Substitutions in an antibody Fv against a bacterial ACT domain-containing protein

The target is a bacterial ACT domain-containing protein: MAKAKKAKQLFFMIPDKAGLLDTVTAALAAAKVNISAICAYGMNRQATFMMTTSSNAKAKKALAKDKIRAKEYDVIVVEMSNKPGALQKVARRIGEAKINIKYMYGTPGAGKSATCVFSTSNDAKAIRLINK

The starting Fv is: VH: EVKLVESGGGLVQPGGSLRLACATSGFDPDVDLISWVRQPPGKALEWLGFILKMFEDITTEYSASVKGRFTISRDNSQSSLYLQMNTLRAEDSATYYCARLPVFPPTPQSYWGQGTLVTVSA VL: DIVMTQSPSSLAVSAGEKVTMNCKSSQSVLDSLSGKNLLAWYQQKPGQSPKLLIYWASTRASGVPDRFTGSGSGTDFALTISSVQAEDLAVYYCKQAKGLTTFGGGTKLEIK

Predicted structure:
Amino acid sequence: MAKAKKAKQLFFMIPDKAGLLDTVTAALAAAKVNISAICAYGMNRQATFMMTTSSNAKAKKALAKDKIRAKEYDVIVVEMSNKPGALQKVARRIGEAKINIKYMYGTPGAGKSATCVFSTSNDAKAIRLINK
Amino acid sequence: EVKLVESGGGLVQPGGSLRLACATSGFDPDVDLISWVRQPPGKALEWLGFILKMFEDITTEYSASVKGRFTISRDNSQSSLYLQMNTLRAEDSATYYCARLPVFPPTPQSYWGQGTLVTVSA
Amino acid sequence: DIVMTQSPSSLAVSAGEKVTMNCKSSQSVLDSLSGKNLLAWYQQKPGQSPKLLIYWASTRASGVPDRFTGSGSGTDFALTISSVQAEDLAVYYCKQAKGLTTFGGGTKLEIK
Repeated sequence: MAKAKKAKQLFFMIPDKAGLLDTVTAALAAAKVNISAICAYGMNRQATFMMTTSSNAKAKKALAKDKIRAKEYDVIVVEMSNKPGALQKVARRIGEAKINIKYMYGTPGAGKSATCVFSTSNDAKAIRLINK
Repeated sequence: EVKLVESGGGLVQPGGSLRLACATSGFDPDVDLISWVRQPPGKALEWLGFILKMFEDITTEYSASVKGRFTISRDNSQSSLYLQMNTLRAEDSATYYCARLPVFPPTPQSYWGQGTLVTVSA
Repeated sequence: DIVMTQSPSSLAVSAGEKVTMNCKSSQSVLDSLSGKNLLAWYQQKPGQSPKLLIYWASTRASGVPDRFTGSGSGTDFALTISSVQAEDLAVYYCKQAKGLTTFGGGTKLEIK
């Protein structure tokens, strides 16, 4: 049911200004890069973006045209059914193994599946447990 | 294993200068955001400013209370941070902390040093 | 700058009692990009560095007991301790990060 794999999350922080989300998403759209999950927020006059994409290489190139340099971090991408309790089952498996979830975010799918991104204290073990 | 250790506090005369250091370890070499926060004895915490490193890009911001008098910088190794304090006043007497305040979601944790005491007295 | 006002400045209660302390911001701390209130609560025990309790107004940090509850939105926020323990003796600070970070003046909690 749930399927987990290693992935690289893009991360960048830049000065916050009006229209920044539009600028970022437009740059990726123009490069034909799909965003599979995104988390963005403003804090201390800085905007933070985290996302998984269909091609990080193309995304980084597109962002560089706007003078945005992104860092990649190791994460787990988990595809699961878009049913009640699907996320709770994944979180329970990780928690029972005493693996700490550092953070997560997700995109509820319009279709039959949802994508969640996890950063954990032991990603390799978490993947094995989720894929059982 | 994020760790921050402040040093350089001490007794200084009004109008003098002092440079505090913050030794960091366990931080990402390409990205960090570190704040300085002070607390006068028996009083509230006061955020002073931050230094953000995003690869080669360095951004600083300061509270109005210290802007123009205090400067946050990094050394060439980029494993240590500094707070240069100029034109010190009695009201600058405080324990000074360097801290990584939460940048959620990638770091929902906060990390603080133990603090270093600065006393400004005539 | 966003001014944070905490009340009361101090209070004393017996162990097991419920306490609520308040934090008011001079402006909304809602981040339109995330939809989150950028409001945190810190606990500072005597002689210690501050410790994060609550972020996003109501989310407990890892390892924080569930007797600590954050609530509120916009400009009005509260921290509730449902059954105060002896180890909760501390000063509690609210902090916003919508603008440049500012702390409230603190609420000192004493245990009788």

Every structure and outcome here reflects a prediction model's view of the interface, not a laboratory measurement.

The first variant is VL D31G (numbering is sequential along each chain, and residues without VH or VL are the target's). VL Asp31 lies against Tyr41 and Gly42 and hydrogen bonds to the Gly42 backbone. The variant is predicted to bind about as strongly as the start. Glycine makes no steady contact, and VL Leu38 loses Met43, so these interactions seem dispensable here. The start remains the running best.

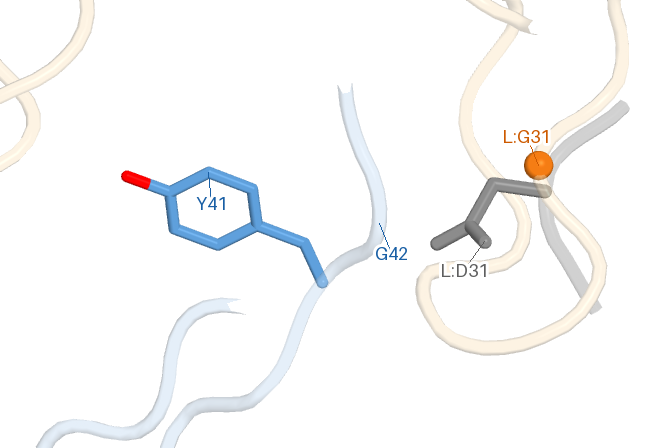
VL D31G near Tyr41 and Gly42, with the old side chain gray, the new residue orange and the target's residues blue. Here and below, any dashes link polar atoms that lie close in one sampled model; the text follows the consensus of the predictions, so the two can differ.

VH P105S replaces a CDR-H3 proline that touches Cys39, Tyr41, Met50 and Tyr103. The variant shows essentially unchanged binding in the model. Serine keeps only Tyr41, adding a hydrogen bond from its own backbone, while VH Phe104 picks up Phe11 and Tyr73 and VH Met54 reaches Ala70. These gains may offset the losses. The proline stays.

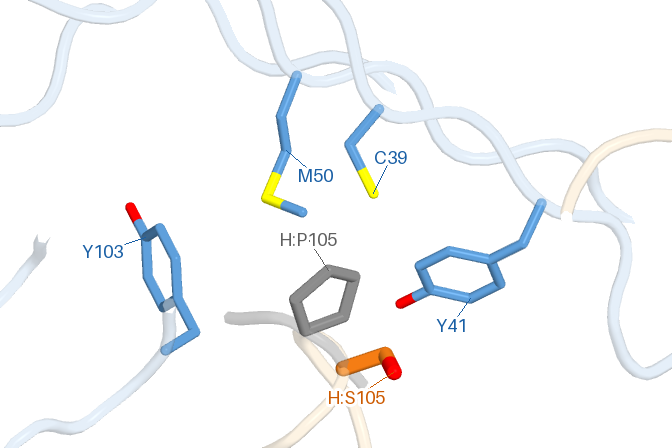
VH P105S with target Cys39, Tyr41, Met50 and Tyr103.

VH F55D puts a carboxylate in CDR-H2, where the ring rests along Arg69, Ala70 and Lys71. The predicted consequence is preserved binding. The pose shifts and the aspartate meets Tyr73. VH Asp28 and VH Asp30 give up their salt bridges to Lys71, while CDR-H1 finds Lys102 and Tyr103. This looks like an even exchange, and it is not carried forward.

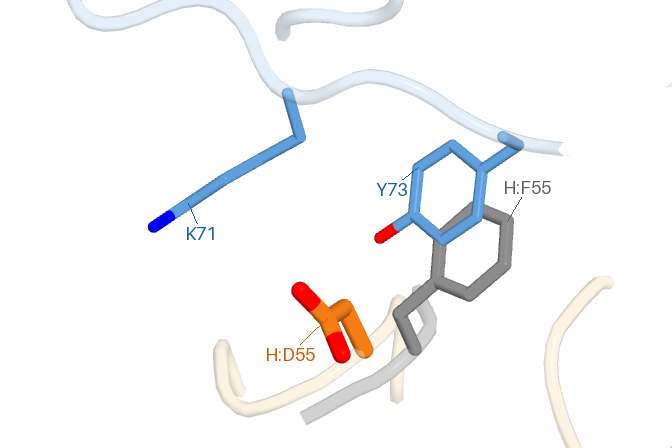
VH F55D with target Lys71 and Tyr73, the old binder laid onto the new pose.

VH F55P takes the same ring away from Arg69, Ala70 and Lys71, this time constraining the backbone. The variant is expected to bind about as well as the running best. Proline touches Lys71, and VH Asp28 loses its bonds to Lys71 and Tyr73. New salt bridges, from VH Asp57 to Arg69 and from VL Asp1 to Arg45, perhaps compensate. The running best is still the start.

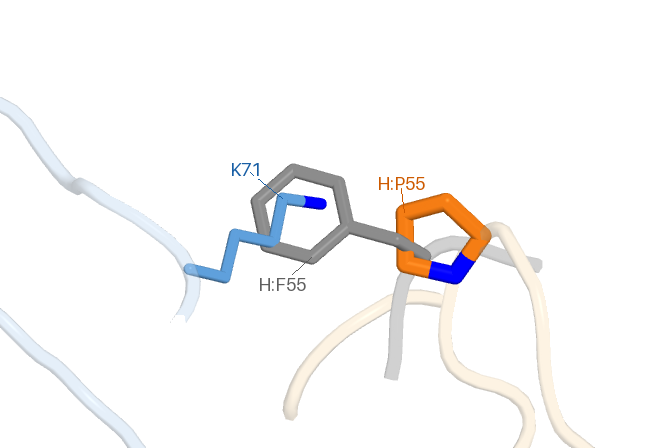
VH F55P with target Lys71, the old binder laid onto the new pose.

VH D57F exchanges a CDR-H2 aspartate that has no steady target contact for an aromatic ring. The variant shows improved predicted binding and becomes the running best. The phenylalanine settles against Phe11, Phe12, Met13 and Lys71, and the pose shifts: VH Asp28 and VH Asp30 lose their Lys71 salt bridges and meet Lys102, with VH Asp30 forming a new bridge there. A ring probably suits this largely hydrophobic surface better than a carboxylate, which is costly to strip of water, though the rearrangement may also contribute.

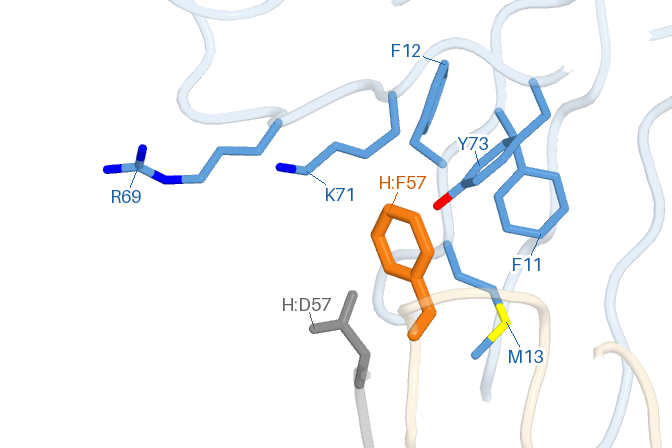
VH D57F with target Phe11, Phe12, Met13, Arg69, Lys71 and Tyr73, the old binder laid onto the new pose.

On that background, VL A97S adds a hydroxyl to a CDR-L3 residue that pairs backbone to backbone with Asn44. The computed consequence is that binding holds level. The hydrogen bond persists, as one would expect of a main-chain interaction. VH Glu61 gains bonds to Arg45 and Gln46, and VL Thr101 to Asn44, without evident benefit. Alanine is retained.

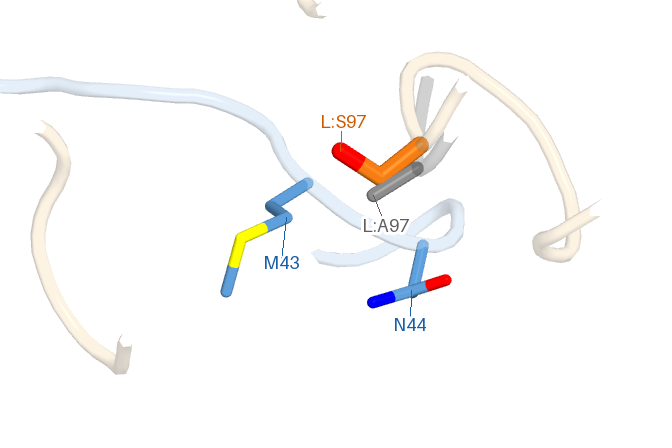
VL A97S with target Met43 and Asn44.

VL L33F enlarges a CDR-L1 leucine nestled among Leu21, Ala40, Tyr41, Ala47 and Phe49. The variant is predicted to bind less strongly than the running best. The ring keeps those neighbours and adds Leu20 and Gly42, but VL Ser34 comes away from Tyr41. The site may be sized for leucine, so that a rigid ring fits only by disturbing the loop. Leucine stays.

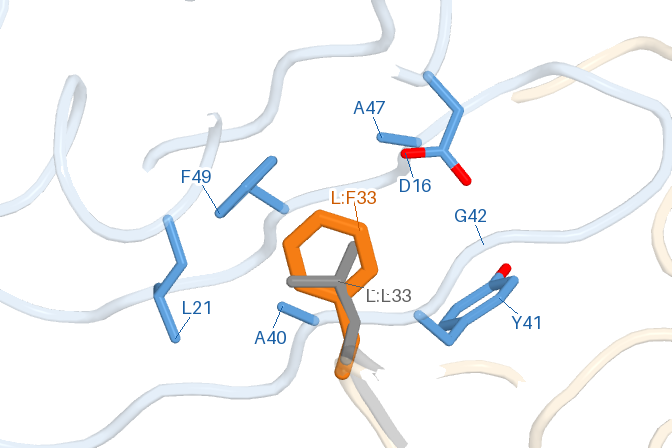
VL L33F with target Asp16, Leu21, Ala40, Tyr41, Gly42, Ala47 and Phe49.

VH F104M swaps the CDR-H3 ring lying on Cys39 and Tyr41 for a flexible thioether. The variant shows no real change in modelled binding. Methionine holds Tyr41 and trades Cys39 for Met50, suggesting that a nonaromatic hydrophobic side chain can do the same job. The substitution is not adopted.

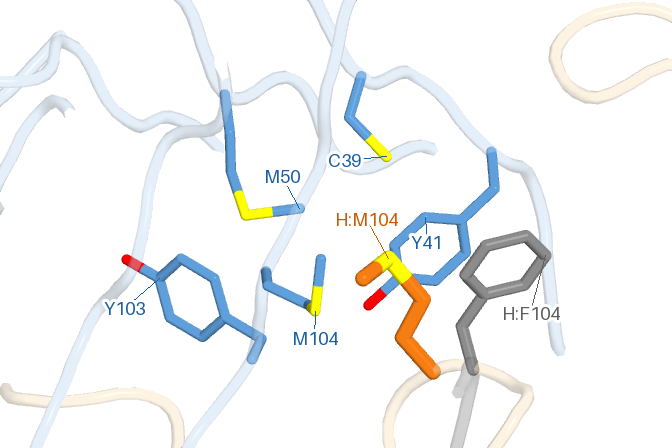
VH F104M with the target's Cys39, Tyr41, Met50, Tyr103 and Met104.

VH F57H puts a smaller, more polar ring where phenylalanine meets Phe11, Phe12, Met13 and Lys71. The predicted result is binding much like that of the running best. Histidine touches only Phe11, so the wider reach of phenylalanine seems unnecessary. The earlier gain may come from having a ring against Phe11, from removing the negative charge, or from both. VH Phe57 is kept.

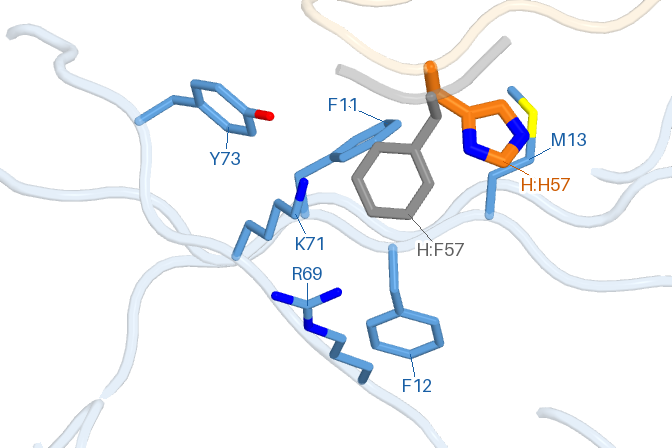
VH F57H with target Phe11, Phe12, Met13, Arg69, Lys71 and Tyr73.

VH F55W enlarges a ring that, in the current pose, sits against Phe11, Tyr73 and Tyr103. The variant is computed to bind about as strongly as the running best. Tryptophan has the same partners, while VL Lys98 loses a backbone hydrogen bond to Arg45. The larger ring apparently finds nothing more to hold, and phenylalanine remains.

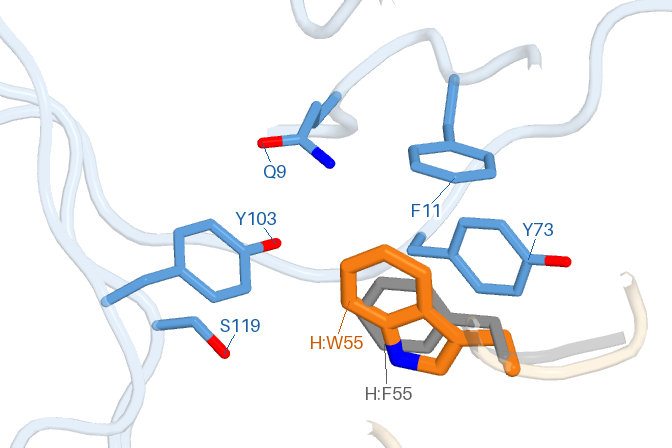
VH F55W with target Gln9, Phe11, Tyr73, Tyr103 and Ser119.

VH M54F replaces the neighbouring methionine, which touches Phe11 and Met13. The variant shows greatly improved predicted binding and becomes the running best. The new ring lies among Phe11, Met50, Tyr73 and Tyr103. Around it, VH Phe55 leaves Phe11 and gains Lys102, VH Phe57 releases Phe12 and Lys71, VH Val31 meets Tyr103, and VH Asp28 forms a salt bridge with Lys102. A flat, rigid side chain likely fits this aromatic cluster better than methionine does, and may help seat CDR-H1 as well.

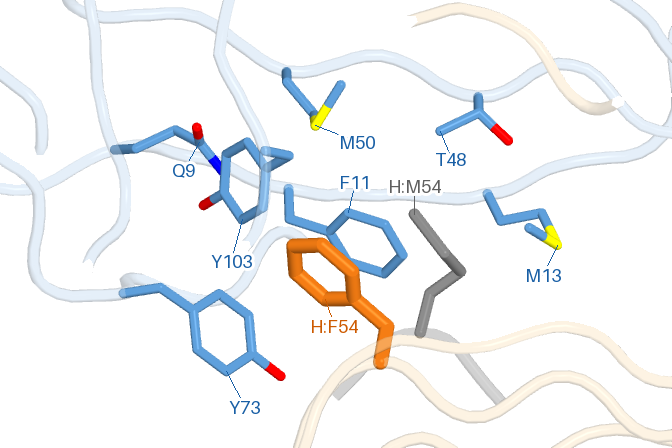
VH M54F with target Gln9, Phe11, Met13, Thr48, Met50, Tyr73 and Tyr103.

With both VH substitutions in place, VL G99S adds a side chain to a CDR-L3 glycine that only grazes Asn44 and Arg45. The modelled consequence is weakened binding. Serine hydrogen bonds to Arg45 and VL Lys98 gains a backbone bond to Asn44, but the VL Thr101 backbone loses its bond to Asn44. That exchange alone does not explain the decline; the loop may need a conformation that glycine adopts more easily. Glycine stays.

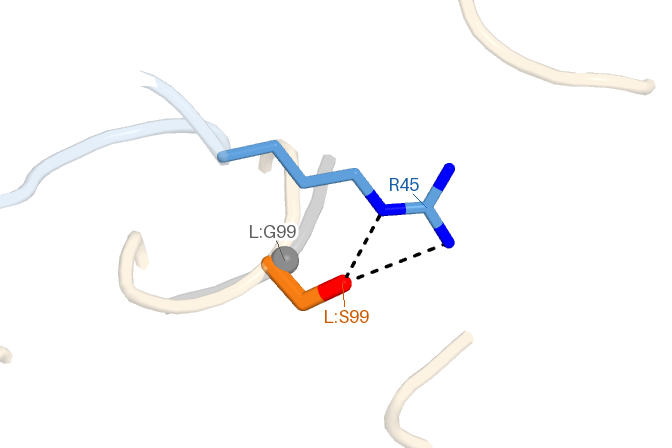
VL G99S with target Arg45.

VH D28E lengthens a CDR-H1 acid that hydrogen bonds to Asn100 and forms a salt bridge with Lys102. The variant is expected to bind about as strongly as the running best. Glutamate reproduces both interactions, and the VH Phe104 backbone gains a hydrogen bond to Tyr41. The flexible lysine can probably accommodate either length. Aspartate is retained.

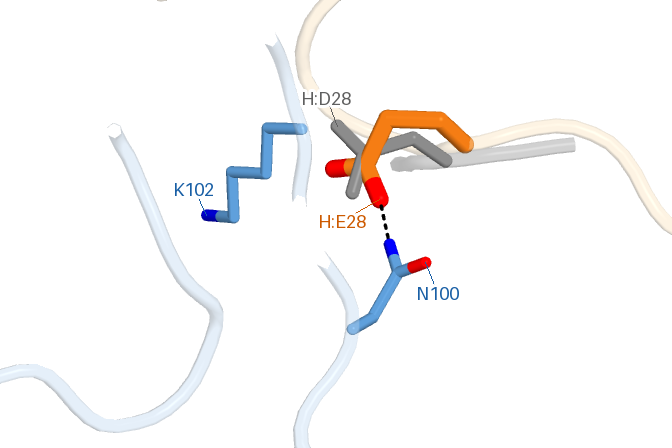
VH D28E with target Asn100 and Lys102.

VH F104I places a branched aliphatic side chain where the ring contacts Cys39 and Tyr41. The variant shows roughly unchanged predicted binding. Isoleucine keeps only Tyr41, the partner it shares with phenylalanine and methionine, so hydrophobic contact with that tyrosine may be enough here. The running best stands.

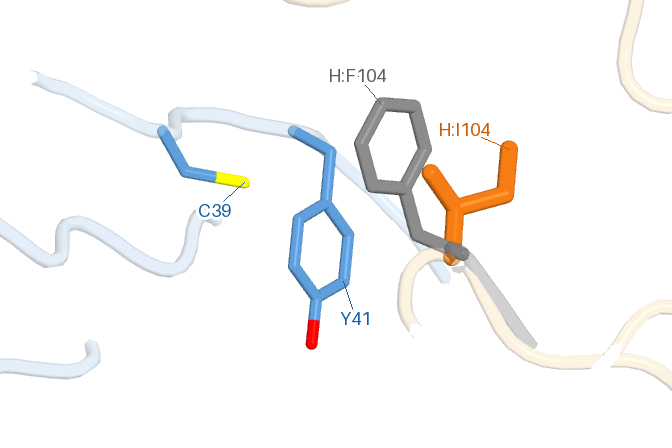
VH F104I with target Cys39 and Tyr41.

VL A97Y introduces a large phenolic side chain at the alanine whose backbone pairs with Asn44. The predicted consequence is preserved binding. Tyrosine makes the same main-chain bond and no other steady contact, while VH Glu61 gains a salt bridge to Arg45 and VL Lys98 a backbone bond to Asn44. As with serine, the side chain seems to matter little, and the substitution is left out.

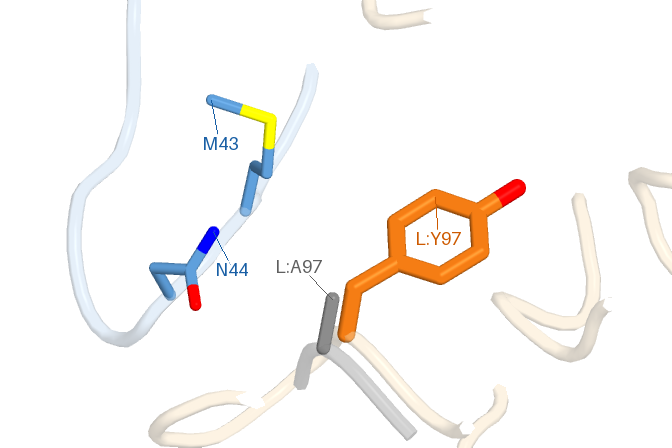
VL A97Y with target Met43 and Asn44.

The overall best design carries VH M54F and VH D57F. It is predicted to bind far better than the start, with a confidently modelled interface.

Its sequence is: VH: EVKLVESGGGLVQPGGSLRLACATSGFDPDVDLISWVRQPPGKALEWLGFILKFFEFITTEYSASVKGRFTISRDNSQSSLYLQMNTLRAEDSATYYCARLPVFPPTPQSYWGQGTLVTVSA VL: DIVMTQSPSSLAVSAGEKVTMNCKSSQSVLDSLSGKNLLAWYQQKPGQSPKLLIYWASTRASGVPDRFTGSGSGTDFALTISSVQAEDLAVYYCKQAKGLTTFGGGTKLEIK

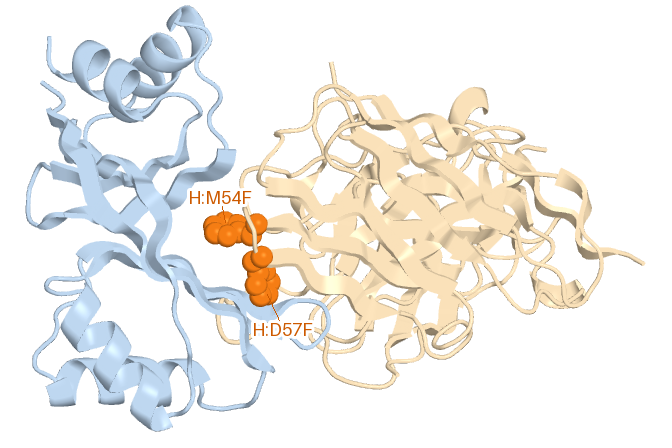
The final complex, with the target pale blue, the binder pale orange and the side chains from VH M54F and VH D57F as orange spheres.

Against this target, the predictions chiefly favor aromatic CDR-H2 side chains on the hydrophobic face of the strands. Phenylalanine at VH 54, among Phe11, Met50, Tyr73 and Tyr103, gives the largest gain, though it is tested only alongside VH Phe57. At VH 57, a ring beside Phe11 is preferred to aspartate, with histidine serving about as well as phenylalanine. Acids at VH 28 and VH 30 flank this patch and pair with Lys102, and either aspartate or glutamate suits VH 28.

On the VL side, the models favor leucine at VL 33, against Leu21, Tyr41 and Phe49, and glycine at VL 99, in a loop whose backbone pairs with Asn44 and Arg45. Phenylalanine at VL 33 and serine at VL 99 are the substitutions to avoid: each adds contacts of its own yet lowers predicted binding. VH 104 accepts each hydrophobic side chain tried against Tyr41, while VH 55, VH 105, VL 31 and VL 97 tolerate their substitutions, in the backgrounds tested, without predicted gain.